The starting design was an antibody Fv modelled against a nucleotidyltransferase domain-containing protein from Prevotella, where it sat across a helix and the neighbouring strand. All structures and outcomes here were computed, with binding inferred from predicted complexes rather than measured.

Target sequence: MEARLYGSEARGDARPDSDIDLLILVDQPTVTGKDEDAIFAPLYQLELQSGVIINPLIIPKSQWGANVSPFYINVENEGVVL

Starting design: VH: QVQLQQPGAELVKPGASVKLSCKASGYTFTNDIFNWVKQRPGQGLEWIGNVFPSDGKTNYNEKFKNKATLTVDTSSSTAYMQLSSLTSDDSAFYYCVRFGPDFSFYWGQGTLVTVSA VL: EIVMTQAAPSVPVTPGESVSISCRSSKSLVRRNGMILLNWFLQRPGQSPQLLIYRVSRRASGVPDRFSGSGSETAFTLRTSRVEAEDVGVYYCMQIGVPPFTFGSGTKLELK

Numbering is sequential along each chain. Antibody residues are marked heavy or light, and unmarked residues belong to the target.

At one end of the helix, light Tyr54, Arg55 and Arg58 met the target's acidic patch of Glu36 and Asp37. In the middle, hydrophobic side chains from both chains covered Phe40 and Tyr44. At the other end, heavy CDR2 lay against Leu48 and Gln49. Light CDR1 reached across to the strand at Asn55 and Pro56.

The first variant, heavy D55E + light R31N + light M35G + light R58S, was far less likely to bind, by the model. It altered a hydrogen-bond partner of Gln49, removed the arginines paired with Glu47 and the acidic patch, and deleted a side chain resting on Phe40. The antibody could not be placed reliably, leaving its new contacts unknown.

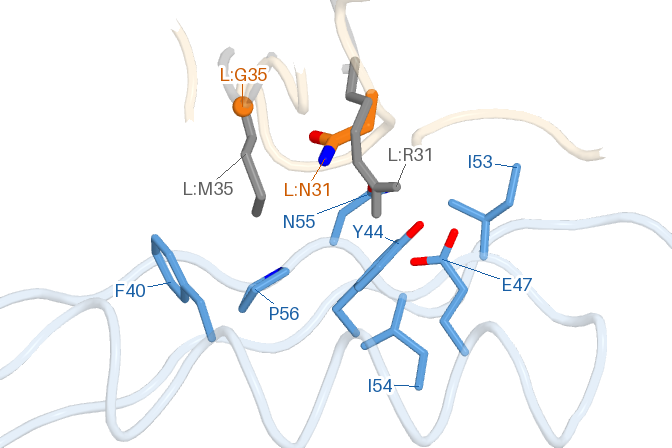
Light R31N + light M35G are overlaid on the earlier pose near Phe40 and Glu47, with old side chains gray, new ones orange and target residues blue. Only one of the repeated predictions is pictured each time, with dashes for its possible hydrogen bonds; the description keeps to bonds found in a majority of the models.

Light L37W + light Y54R left the modelled interaction about the same. Tryptophan lay against Tyr44 as leucine had, and arginine replaced the hydrogen bond to Asp37 with a salt bridge. Each apparently took over its predecessor's job, and the starting sequence remained the working design.

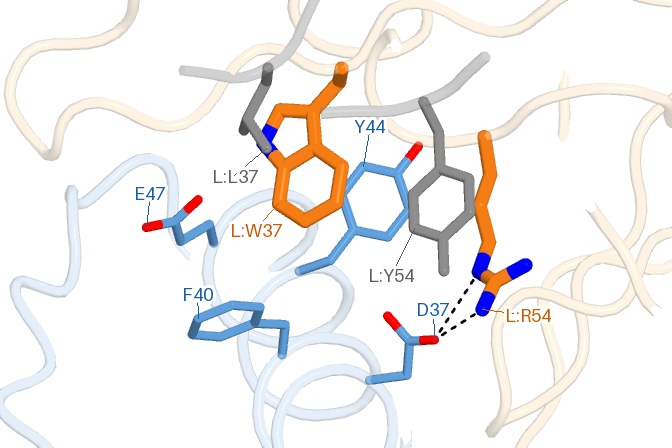
Light L37W + light Y54R are shown with Asp37 and Tyr44.

Heavy I33A + heavy D55T + light R32N + light R58F brought a large predicted loss. The original heavy residues had touched Gln45, Leu48 and Gln49, while the light arginines had paired with Asp19, Asp21 and the acidic patch. No dependable complex emerged, and no single change could be blamed.

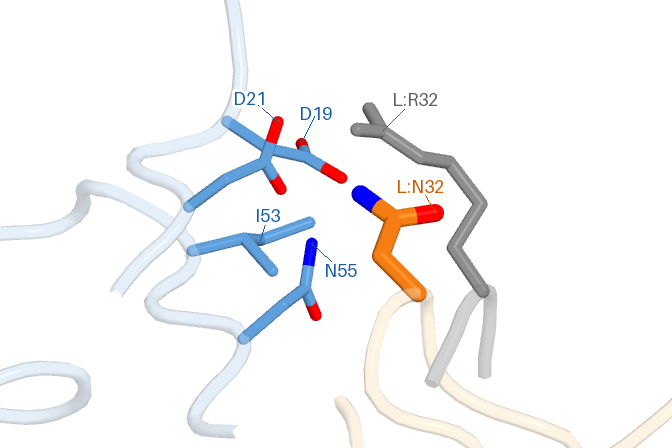
Light R32N is overlaid on the earlier pose near Asp19 and Asp21.

With heavy F52Y + heavy K57R, the modelled interaction got much weaker. The phenylalanine had rested on Leu48 and Gln49, and the lysine had hydrogen-bonded to the backbone of Gln49. Both changes were conservative, so this corner may be sensitive to shape, although the variant's placement was too uncertain to show why.

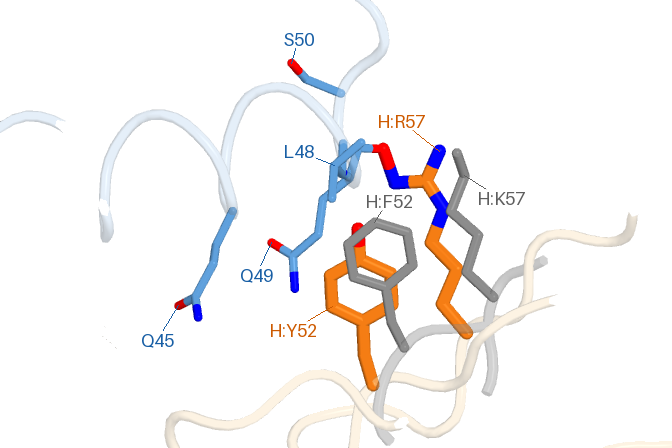
Heavy F52Y + heavy K57R appear beside Leu48 and Gln49.

For light R31Y + light R58Y, the predicted effect was negative. Neutral tyrosines could not reproduce the arginines' salt bridges to Glu47, Glu36 and Asp37. Lost charge pairing was a plausible cause, though the model settled on no clear arrangement.

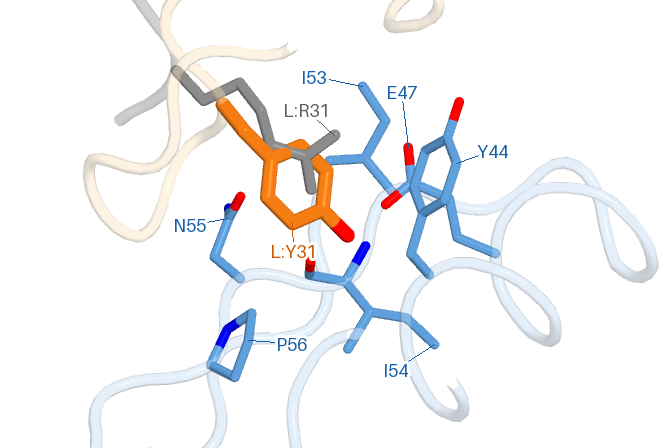
Light R31Y is overlaid on the earlier pose near Glu47 and Ile53.

Heavy F52T + light L37I + light R55W + light R58N produced a large predicted loss. Both arginines facing the acidic patch disappeared, along with the ring against Leu48, and a neighbour of Tyr44 changed shape. With no trustworthy placement, damage at either end of the helix could have been responsible.

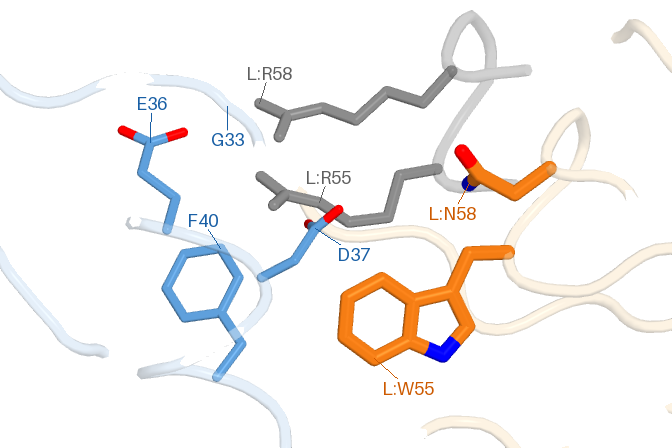
Light R55W + light R58N are drawn with Glu36, Asp37 and Phe40.

Heavy P101R + light V30A + light G34M + light V98L gave a predicted gain and became the working design. The new arginine only grazed the helix around Ala41 and Gln45, as proline had, and the changed light residues made no steady contact before or after. Elsewhere, heavy Phe103 reached Tyr44 and light CDR1 rearranged its contacts along the strand. These shifts did not clearly explain the gain.

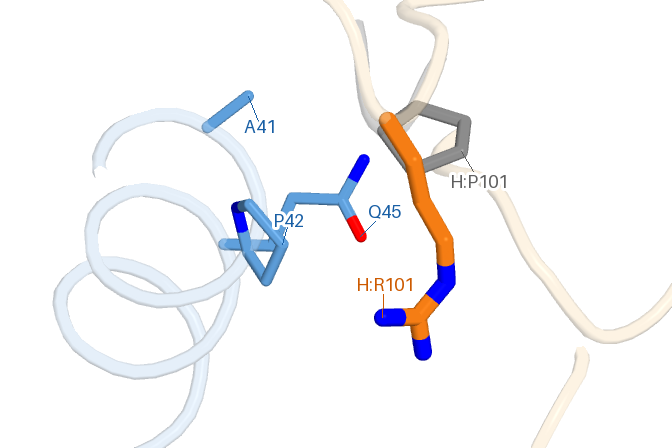
Heavy P101R is shown near Ala41, Pro42 and Gln45.

On that background, light I96L + light F101W made no appreciable predicted difference and was not kept. Leucine retained the backbone hydrogen bond to Tyr44 but lost isoleucine's packing there. Tryptophan stayed against Leu48 and added a hydrogen bond to Tyr44, so gains and losses may have cancelled.

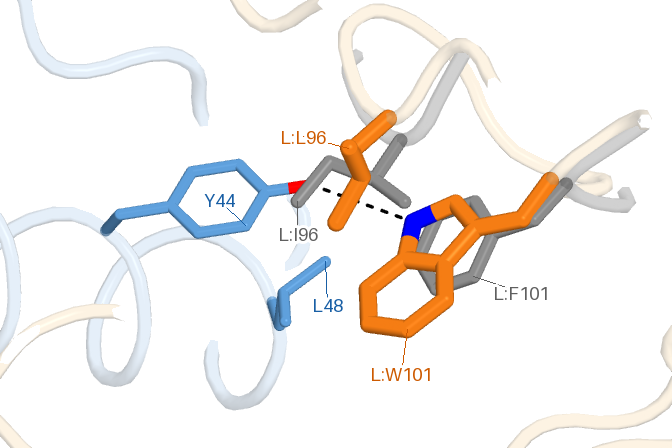
Light I96L + light F101W appear with Tyr44 and Leu48.

Heavy D102P + light R32Q made the modelled interaction stronger, and both changes were carried forward. The aspartate had merely brushed Ala41, whereas proline nestled against Phe40 and Tyr44. Glutamine gave up the arginine's salt bridge to Asp21 and most of its contact with Asn55. Replacing a charge with a nonpolar ring beside the aromatic patch may have outweighed that sacrifice, but neither change was tested alone.

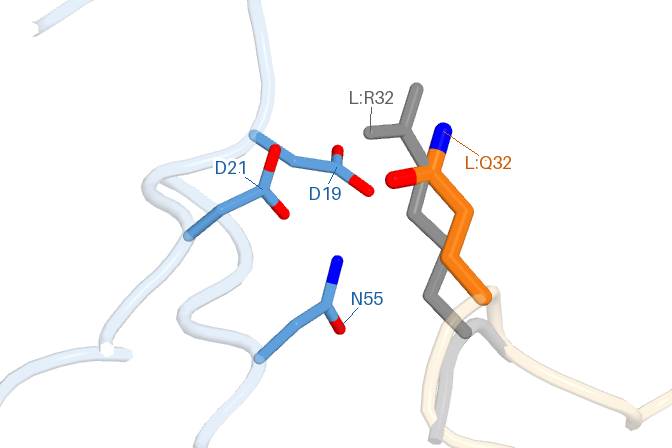
Light R32Q is drawn beside Asp19, Asp21 and Asn55.

The predicted effect of heavy S54T + light Y54F was strongly negative. Threonine, like serine in the working design, hardly reached Gln49. Phenylalanine still lay against Asp37 but lacked the hydroxyl that had hydrogen-bonded to it. Covering a carboxylate without offering a polar partner can be costly, which would fit the earlier tolerance of arginine here, although the threonine could also have contributed.

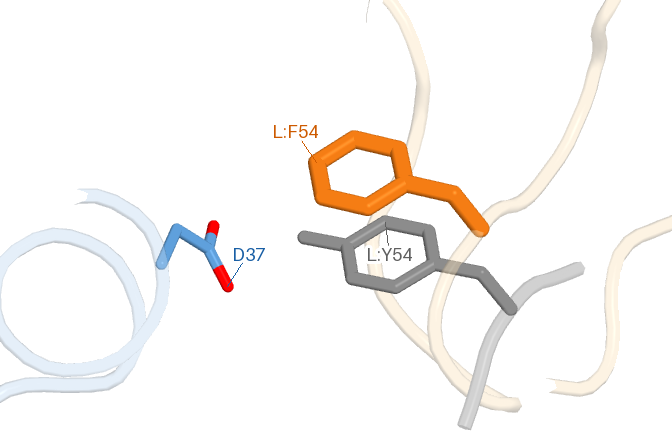
Light Y54F is shown with Asp37.

Heavy F99Y + light N33K was more likely to bind, by the model, and became the working design. Tyrosine settled against Tyr44, which the phenylalanine had by then only skimmed. Lysine kept the contact with Asn55 but lost asparagine's packing and backbone hydrogen bond at Pro56. Meanwhile, heavy Phe103 touched Tyr44 as heavy Pro102 lost it, and light Met34 replaced light Leu37 against Phe40. A better fit around the aromatic patch may explain the pair's gain.

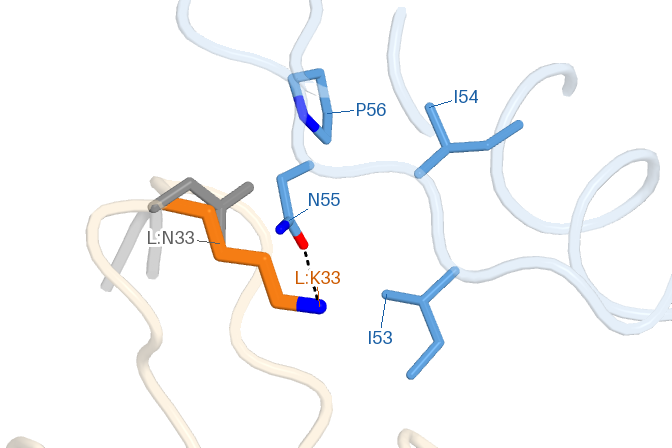
Light N33K appears alongside Asn55 and Pro56.

Heavy K57R + heavy Y99T + light L37M + light Y54R weakened the modelled interaction greatly. The arginines formed a hydrogen bond to the Gln49 backbone and a salt bridge to Asp37, and methionine preserved leucine's contact with Tyr44. Threonine, however, lost the tyrosine's hold on Tyr44, and light Phe101 left Leu48. The polar contacts seemingly could not compensate for lost packing, though heavy K57R had also featured in an earlier loss.

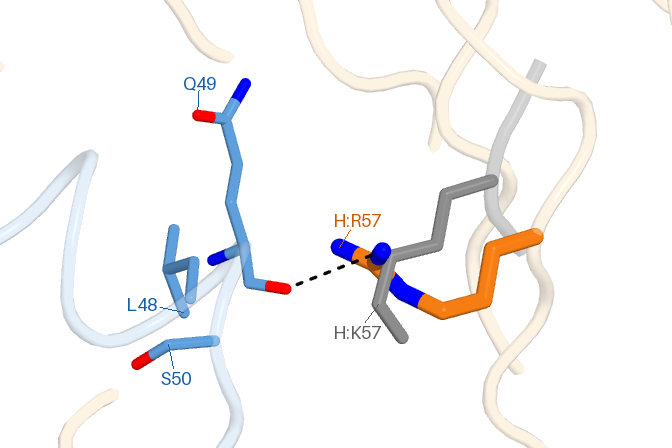
Heavy K57R is drawn near Leu48, Gln49 and Ser50.

Heavy R101Y + light L37M was roughly neutral in the prediction, so the working design stood. Tyrosine covered Ala41 and Pro42 as the arginine had come to do, but dropped its contact and hydrogen bond with Gln45, suggesting that these were dispensable. Methionine again substituted for leucine against Tyr44, making it an unlikely cause of the preceding loss.

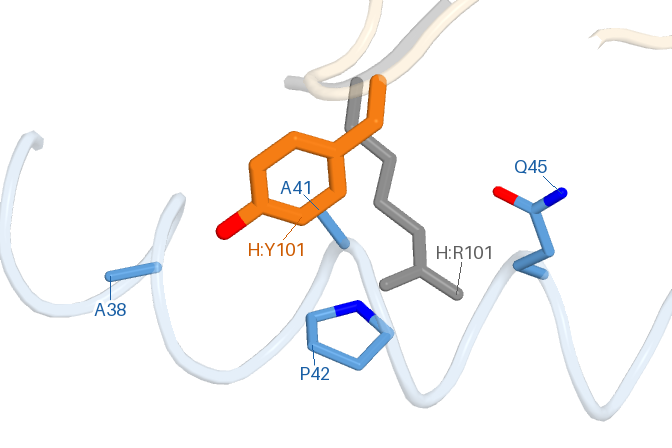
Heavy R101Y is shown with Ala41, Pro42 and Gln45.

A large predicted loss followed heavy K57D + light R55N. The lysine had leaned on Gln49, and the arginine had paired with Glu36 and Asp37 while covering Phe40. Both changes made the antibody less positive, which probably suited this acidic surface poorly, but the complex was too uncertain to reveal new contacts.

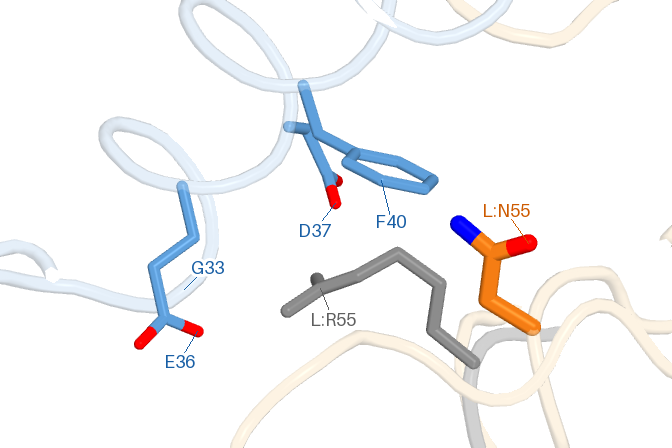
Light R55N appears near Glu36, Asp37 and Phe40.

Heavy S54T + heavy F103M was much less likely to bind, by the model. The threonine again stayed at the fringe of Gln49. Phenylalanine had spanned Asp37, Phe40, Ala41 and Tyr44, whereas methionine reached only Asp37. Losing the broad ring was a plausible cause, but both variants containing heavy S54T fared badly, so that change could not be cleared.

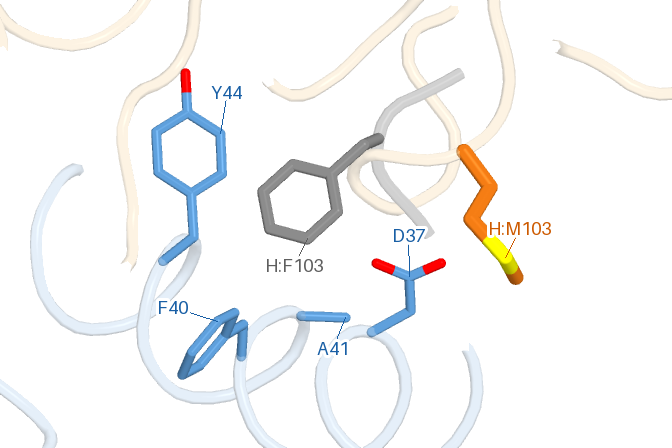
Heavy F103M is drawn with Asp37, Phe40, Ala41 and Tyr44.

The best design overall carried heavy F99Y + P101R + D102P and light V30A + R32Q + N33K + G34M + V98L. It showed a large predicted gain over the start, with moderate confidence in its modelled interface.

Final design: VH: QVQLQQPGAELVKPGASVKLSCKASGYTFTNDIFNWVKQRPGQGLEWIGNVFPSDGKTNYNEKFKNKATLTVDTSSSTAYMQLSSLTSDDSAFYYCVRYGRPFSFYWGQGTLVTVSA VL: EIVMTQAAPSVPVTPGESVSISCRSSKSLARQKMMILLNWFLQRPGQSPQLLIYRVSRRASGVPDRFSGSGSETAFTLRTSRVEAEDVGVYYCMQIGLPPFTFGSGTKLELK

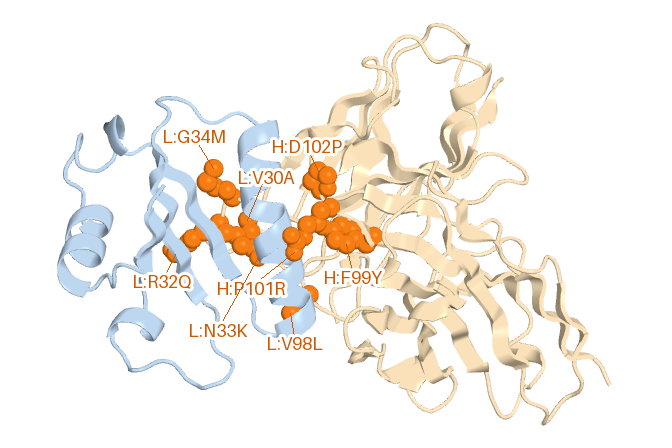
The final complex is shown with the target pale blue, the antibody pale orange and side chains that differ from the start as orange spheres.

Taken together, the predictions favored a binder that covered the target's Phe40 and Tyr44 with rings and other nonpolar side chains: aromatics at heavy 99 and 103, proline at heavy 102, methionines at light 34 and 35, and hydrophobic residues at light 37 and 96. At the acidic patch, they favored arginines at light 55 and 58 and a hydrogen-bond donor, tyrosine or arginine, at light 54. Around Leu48 and Gln49, they favored keeping heavy Phe52, Ser54, Asp55 and Lys57, with an aromatic at light 101.

Light 37 and heavy 101 tolerated alternatives, and the salt bridge from light 32 appeared expendable. The changes to avoid, although seen only in combinations, were those that removed positive charge or hydrogen bonding opposite Glu36 and Asp37, stripped the heavy-chain rings from Tyr44, or altered heavy CDR2, even conservatively.